Recognition of a UPF0102 protein by a designed nanobody

The target is GX138_04760, a protein of the UPF0102 family from a Bacillota bacterium. Its binding site brings together a short stretch of strand, an adjoining loop and one side of a helix. The binder is a nanobody, a single antibody domain with the variable loops CDR1, CDR2 and CDR3. All structures and changes in binding described here come from computation, not from measurement.

Target sequence: MKDRKSLGRYGENEAINYLENNDYIIRERNFLTPMGEIDIIAEKNNEIVFVEVKARSSFAYGEAYLSVGAKKKQKYRLMALFYIQNKFYQEPAYRFDIISILLDKRKERVVSLDHYKNAYV

Starting nanobody, numbered sequentially rather than by an antibody scheme: QVQLVETGGGLVQAGGSLRLSCAASGSISSINFMGWFRQAPGKEREFVATINVSTGITYYADSVKGRFTISRDNGKNMVYLQMHSLKPEDTAIYYCAAFELDSDTGGVKNAYWGQGTQVTVSS

A model of the two together, with the target as the first chain:
Amino acid sequence: MKDRKSLGRYGENEAINYLENNDYIIRERNFLTPMGEIDIIAEKNNEIVFVEVKARSSFAYGEAYLSVGAKKKQKYRLMALFYIQNKFYQEPAYRFDIISILLDKRKERVVSLDHYKNAYV
Amino acid sequence: QVQLVETGGGLVQAGGSLRLSCAASGSISSINFMGWFRQAPGKEREFVATINVSTGITYYADSVKGRFTISRDNGKNMVYLQMHSLKPEDTAIYYCAAFELDSDTGGVKNAYWGQGTQVTVSS
């Protein structure tokens, strides 16, 4: 896993495995909108779950709070509404989650996975 | 292929107005959305506004709501961005964009970009 794209793609695959093992149905991955890309769109208990995957190789915890500014929250809301308006007649229940994955690049394995539900409330 | 040409950029004082125009040509029958994005020096390109070509439904970044209006001339394949109450932070290169959606997923299948037009808002 030699570059940032490979690390991110590996992390996304691991996040999908985690979600499927926790009874989520994967609706889309790498869903491109005019406003940007949604990593994973999943469904559980009649709720649409928009998931951002953050893959890292260090213990830099502060980035989770600092990387989610007002513009970034608004961007994700617009992307979610784009998906919903194009796929549903009536607006479903939905939420935003973050899956943070710490990877050991030398051993190509997951060190930790944290699932933060309702991360952009 | 789709070609996009922006016009209407320039220098304006804070509080002023500008109207950007985007002419689309080529294989435009497949385009589902058109819009405006901008990029300030040293910053990432950011979303400004889009319009659904068939429904006319519009989307705006919060930073421009109430000040900017996206509109379309159906007969001329033109998209406009009317900008009012301009601020120095609106200074950027403004790009016209066109998007073809995948009919199955509703996601963007192809994106086309213009060359950009400079907007500079002086204080």

On the target, the strand provides Glu28, Phe31, Leu32 and Thr33, and the loop provides Pro34 and Met35. The helical surface runs from Gln74 to Lys87, mixing the nonpolar Leu78, Leu81 and Phe82 with polar residues such as Arg77, Gln85 and Asn86. Each variant is made from the best design so far and compared with it.

The Gly107Met variant's predicted grip on the target is far looser than before. The binder's Gly107, in CDR3, only grazes the target's Phe31 and Leu32. A methionine might seem able to reach these nonpolar residues, but the variant has no reliably modelled binding pose. Glycine permits backbone shapes that other residues adopt with difficulty, and the loop may depend on this freedom. The glycine stays.

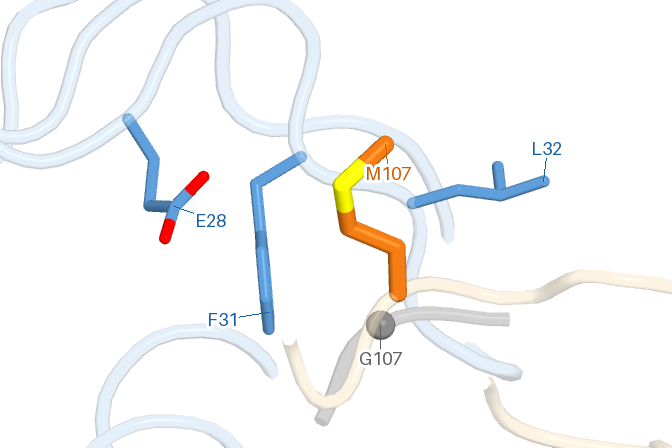
Gly107Met, laid onto the earlier design's pose, with the old residue in gray, the new side chain in orange and the target's Glu28, Phe31 and Leu32 in blue. Each close-up shows one of several predicted models, with close polar atoms joined by dashes; some don't hold up in repeat predictions, and the text doesn't count them.

Grafting Gly107Val onto the best design so far greatly loosens its predicted grip. The light touch on the target's Phe31 and Leu32 again gives way to an uncertain placement. Valine is shorter than methionine, so length alone is an unlikely explanation, and its branch next to the backbone makes it an especially restrictive substitute for glycine. It is not kept.

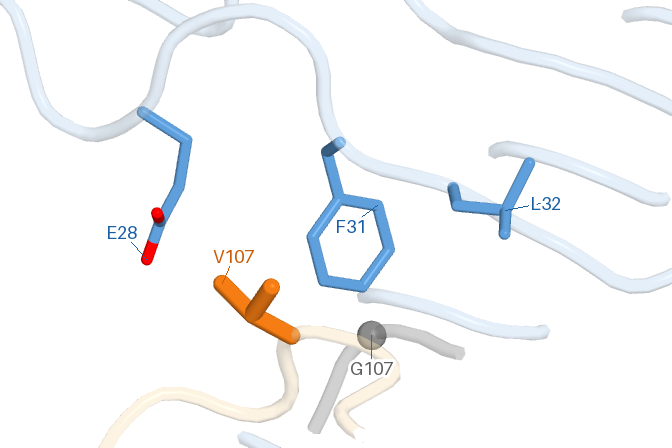
Gly107Val, shown with the target's Glu28, Phe31 and Leu32.

Ile28Thr seems about neutral for predicted binding. This CDR1 position of the binder has no lasting contact with the target as either isoleucine or threonine, so the gain in polarity has little to act on. Ile28 is retained.

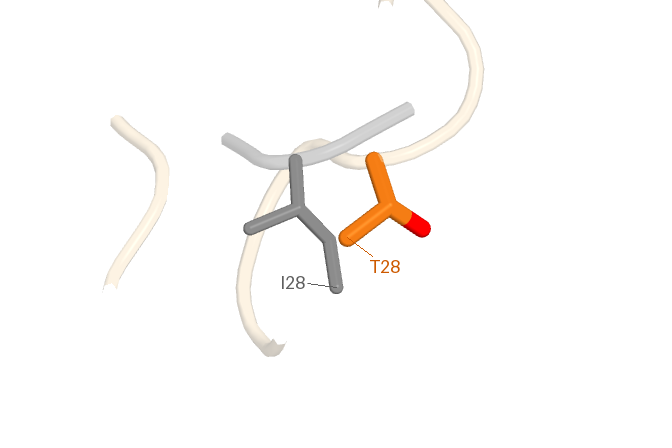
Ile28Thr, with no target residue near enough to be drawn.

The Tyr59Phe variant's modelled grip is tighter than before. In the binder's CDR2, Tyr59 lies against the target's Gln85 and forms a hydrogen bond with it. Phenylalanine gives up that bond but still rests on Gln85 and now packs against the target's Leu81. Elsewhere, the binder's Asp62 gains a backbone hydrogen bond with the target's Gln74. A plausible reading is that a wholly nonpolar side chain settles better on this part of the helix, and that the hydroxyl's bond does little to repay its removal from water. This variant becomes the best design so far.

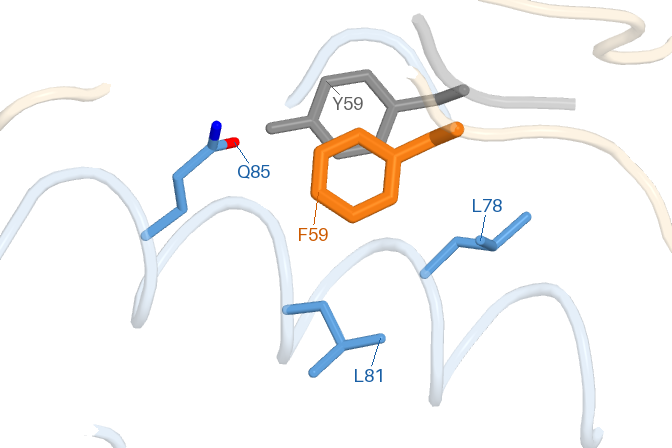
Tyr59Phe, shown with the target's Leu78, Leu81 and Gln85.

Introducing Asp102Ser leaves the predicted grip essentially unchanged. Neither residue at this CDR3 position engages the target consistently. The nearby binder residue Asp104 loses its backbone hydrogen bond with the target's Lys87, apparently at little net cost. The replacement is not carried forward.

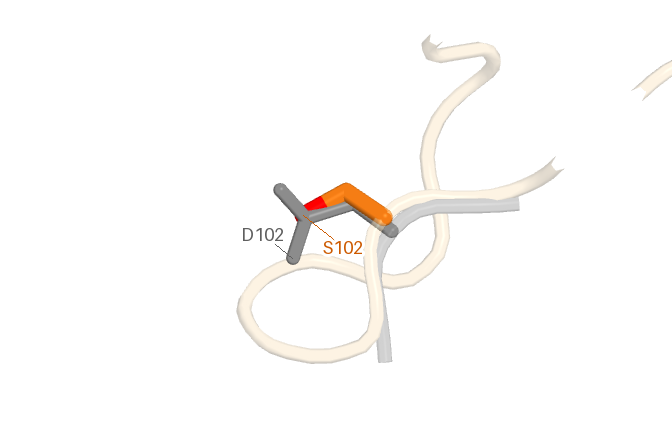
Asp102Ser, with no target residue within drawing range.

Gly107Leu appears to hurt predicted binding severely. Where glycine brushes the target's Phe31 and Leu32, leucine leaves the nanobody without a dependable pose. Nonpolar side chains of different shapes have now fared alike here, which suggests that preserving the loop's conformation matters more than covering the neighbouring surface. Gly107 remains.

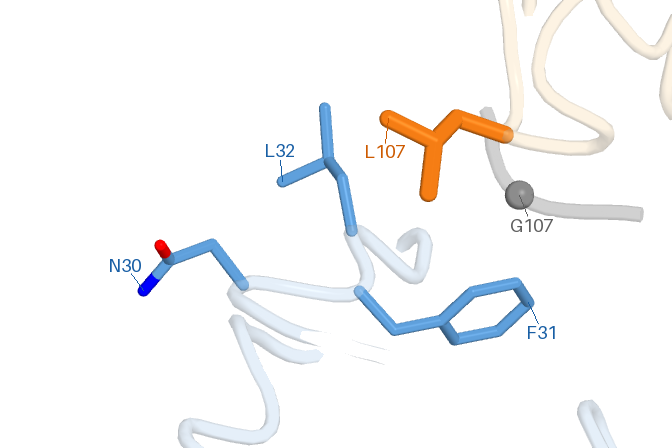
Gly107Leu, shown with the target's Asn30, Phe31 and Leu32.

The Val108Ile variant's grip is computed to be looser than before. The binder's Val108, in CDR3, forms a hydrogen bond from its backbone to that of the target's Leu32, and packs against Leu32, Thr33 and Pro34. Isoleucine keeps all of these contacts, so they do not explain the loss. The fit may be close enough that even one extra carbon is unwelcome. Valine is kept.

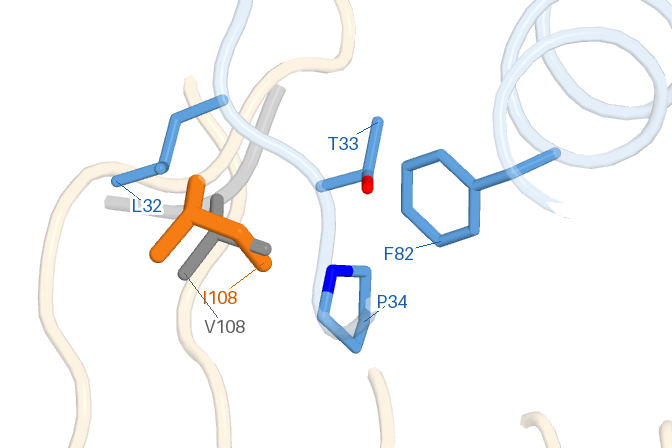
Val108Ile, shown with the target's Leu32, Thr33, Pro34 and Phe82.

Grafting Phe99Val+Gly106Val onto the best design so far sharply weakens its predicted hold. Both positions are in CDR3, where Phe99 rests on the target's Pro34 and Gly106 lightly touches the target's Phe31, Phe82 and Asn86. The variant cannot be placed with confidence. One replacement removes an aromatic surface and the other restricts the backbone, but this variant alone cannot apportion the loss. Neither is adopted.

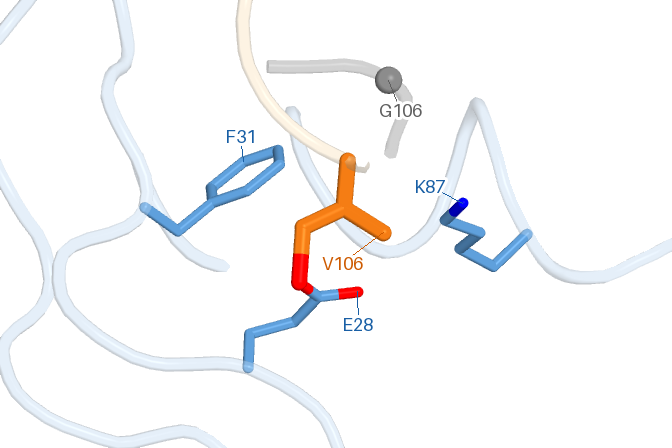
Gly106Val, shown with the target's Glu28, Phe31 and Lys87.

Gly107Lys seems to hurt predicted binding, though less than the earlier replacements at this position. The pose survives, and lysine packs against the target's Phe31, which glycine only skims. However, the binder's Asp62 loses its backbone hydrogen bond with the target's Gln74. A side chain can therefore be accommodated here, perhaps more readily when its tip can stay in water, yet the added contact does not make up for losing glycine. The variant is set aside.

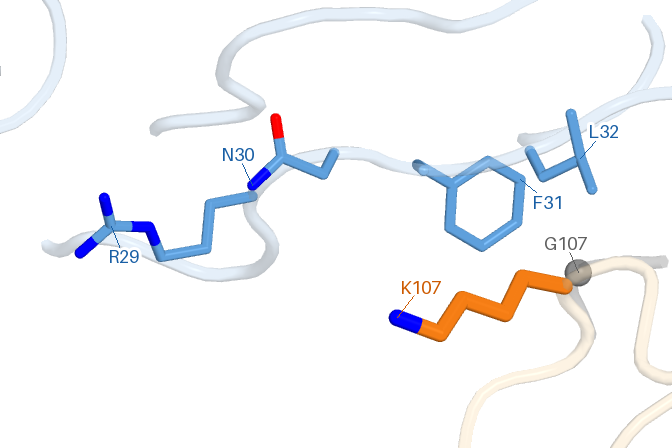
Gly107Lys, shown with the target's Arg29, Asn30, Phe31 and Leu32.

The Val108Arg variant's expected grip is much looser than before. Valine's backbone bond to the target's Leu32 and its packing from Leu32 to Pro34 give way to an unresolved pose. Arginine brings both length and charge to a largely nonpolar spot. Together with the isoleucine result, this suggests a space suited to a compact side chain, and Val108 stays.

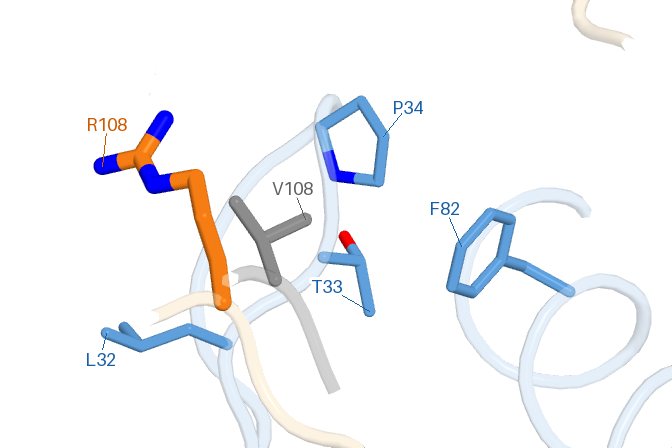
Val108Arg, shown with the target's Leu32, Thr33, Pro34 and Phe82.

Adding Phe33Tyr to the best design so far improves its predicted grip. The binder's Phe33, in CDR1, packs against the target's Phe82. Tyrosine preserves this aromatic contact, extends the packing to the target's Asn86 and forms a hydrogen bond with it. The likely advantage is that a polar partner is gained with no sacrifice of the ring's existing contact. Tyr33 joins Phe59 in the best design so far.

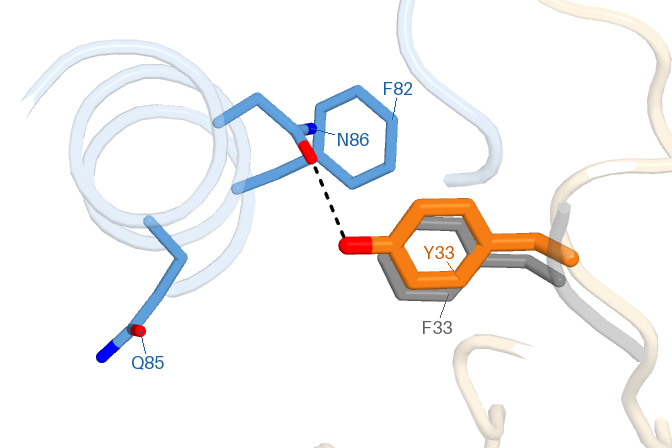
Phe33Tyr, shown with the target's Phe82, Gln85 and Asn86.

Ser103Ile appears to make little difference to computed binding. Although this binder position is in CDR3, neither serine nor isoleucine maintains contact with the target. Added nonpolar surface is of little use without a partner, and Ser103 is retained.

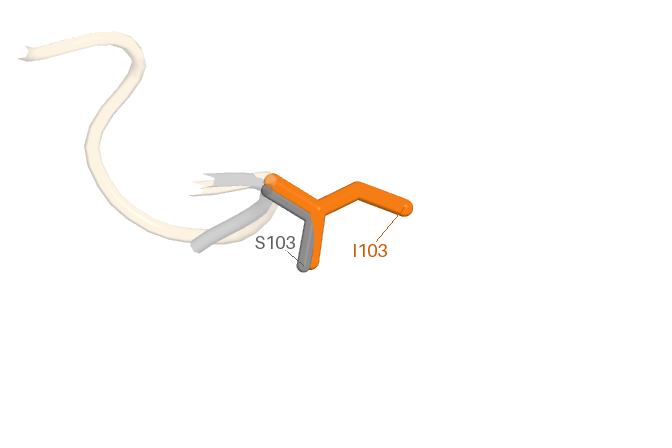
Ser103Ile, with no target residue close enough to appear.

The Tyr33Lys variant's predicted grip is far looser than before. Tyrosine lies against the target's Phe82 and Asn86 and bonds to the latter, whereas lysine yields no convincing pose. Lysine can donate hydrogen bonds, but it offers a flexible, charged chain in place of a flat ring. Since both phenylalanine and tyrosine support a pose, the ring against Phe82 is probably the basic requirement. Tyr33 is kept.

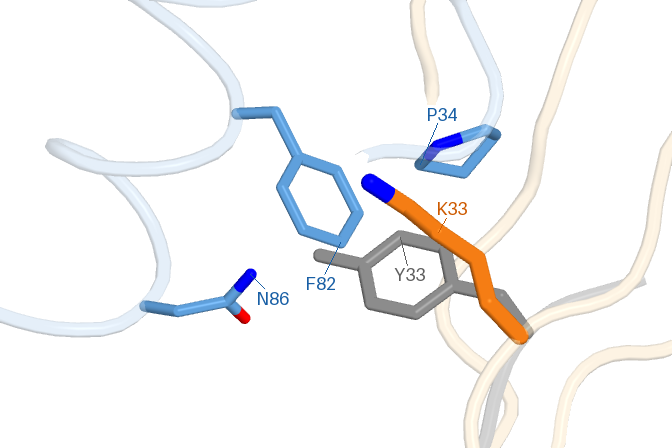
Tyr33Lys, laid onto the earlier design's pose, with the target's Pro34, Phe82 and Asn86.

Introducing Phe99Val on its own greatly loosens the modelled grip. With the binder's ring removed from the target's Pro34, no trustworthy pose emerges. Aromatic faces pack well against proline, and valine is probably too short to do the same job. This replacement could by itself account for the earlier Phe99Val+Gly106Val result, leaving the effect of Gly106Val unknown. Phe99 stays.

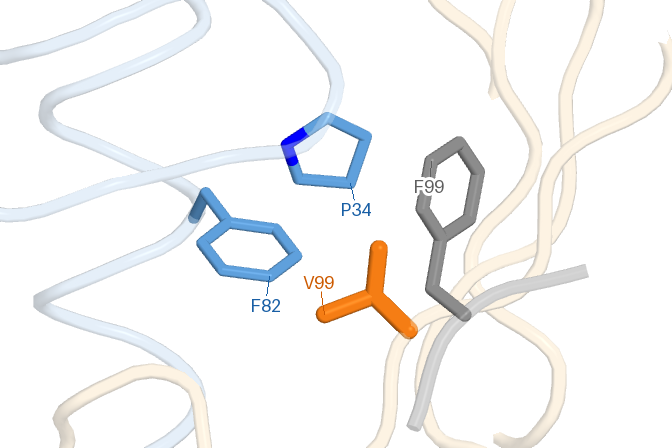
Phe99Val, shown with the target's Pro34 and Phe82.

Phe59Ile+Leu101Ile seems to help predicted binding. The binder's Phe59, which by now rests on the target's Leu81, Phe82 and Gln85, becomes an isoleucine that keeps these contacts and also reaches the target's Met35. In CDR3, Leu101 packs against Phe82, whereas Ile101 only brushes Phe82 and Asn86. The binder's Thr50 also comes to rest on the target's Pro34. The branched side chain at position 59 may fit better between the target's loop and helix, but neither replacement is tested alone, so the gain belongs to the pair. Both are carried forward.

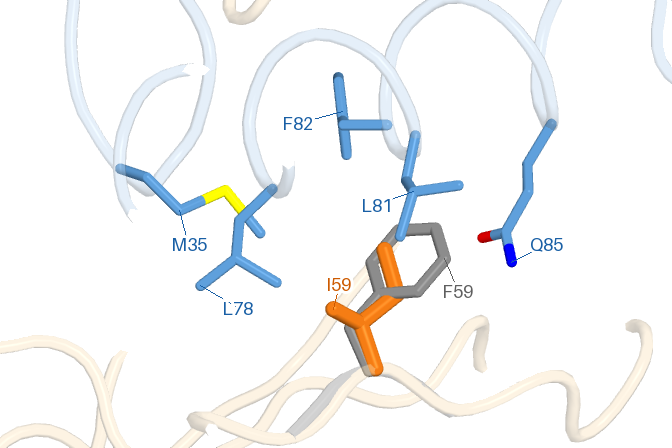
Phe59Ile, shown with the target's Met35, Leu78, Leu81, Phe82 and Gln85.

The Ile59Tyr variant's grip is predicted to be looser than before. The restored tyrosine packs against the target's Leu78 and Leu81 and forms a hydrogen bond with Gln85, but gives up isoleucine's packing on Met35, Phe82 and Gln85. The binder's Tyr33 and Asn52 also form hydrogen bonds with Gln85, and Tyr33 packs against it. Meanwhile, the binder's Thr50 loses contact with the target's Pro34, and Thr105 loses a backbone hydrogen bond with the target's Lys87. As in the earlier comparison with phenylalanine, nonpolar fit seems to count for more here than bonding to Gln85. Ile59 is retained.

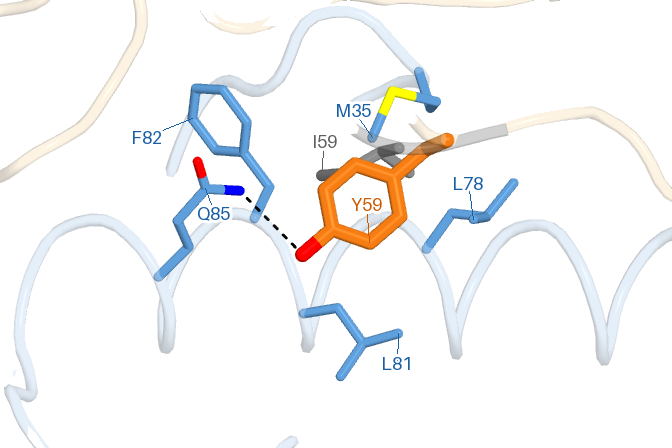
Ile59Tyr, shown with the target's Met35, Leu78, Leu81, Phe82 and Gln85.

Grafting Gly106Asp+Gly107Asp onto the best design so far loosens its predicted grip by a wide margin. The binder's Gly106 at this stage forms a backbone hydrogen bond with the target's Asn86. Asp106 exchanges it for packing and a salt bridge with the target's Lys87, while Asp107 presses on the target's Phe31 and Leu32 where glycine hardly reaches. The binder's Thr105 loses its packing on the target's Glu28. Lost backbone freedom and a charge beside nonpolar residues may outweigh the salt bridge, though the two replacements cannot be judged separately. Both glycines remain.

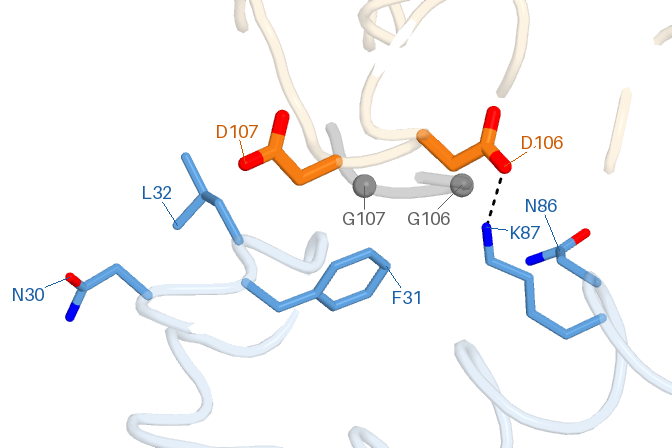
Gly106Asp+Gly107Asp, shown with the target's Asn30, Phe31, Leu32, Asn86 and Lys87.

The best design overall carries Phe33Tyr+Tyr59Ile+Leu101Ile relative to the start. It is predicted to bind far better than the starting nanobody, although confidence in its modelled interface is only moderate.

Final nanobody: QVQLVETGGGLVQAGGSLRLSCAASGSISSINYMGWFRQAPGKEREFVATINVSTGITIYADSVKGRFTISRDNGKNMVYLQMHSLKPEDTAIYYCAAFEIDSDTGGVKNAYWGQGTQVTVSS

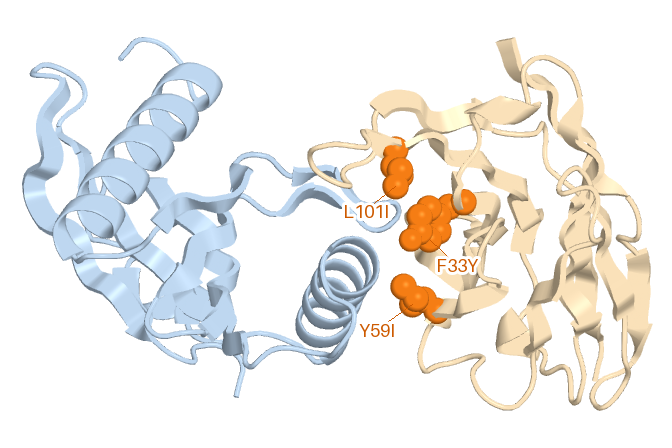
The final complex, with the target in pale blue, the binder in pale orange and the side chains that differ from the start as orange spheres.

Against this target, the predictions favor a binder that covers the nonpolar surface around the target's Pro34, Met35 and Phe82 with closely fitted side chains. Binder position 99 calls for a ring such as phenylalanine against Pro34, and position 108 for a compact valine whose backbone pairs with the target's Leu32. Position 33 does best with tyrosine, which lies on Phe82 and bonds to the target's Asn86. Position 59 favors a nonpolar residue over tyrosine, with isoleucine, accompanied by Ile101, giving the best result. In the framework, the binder's Phe37 packs on the target's Pro34, Phe47 on Met35 and Leu78, and Asp62 forms a salt bridge with Arg77, though none of these is tested by replacement.

The predictions also favor keeping glycine at binder position 107 and, on weaker evidence, at 106, within a stretch of CDR3 that makes backbone hydrogen bonds with the target's Asn86 and Lys87. They argue against enlarging position 108, shrinking position 99, putting a charged chain at position 33, or pursuing a hydrogen bond or salt bridge at the expense of the surrounding fit. Binder positions 28, 102 and 103 lack steady contact with the target, and the replacements tried there offer no predicted gain.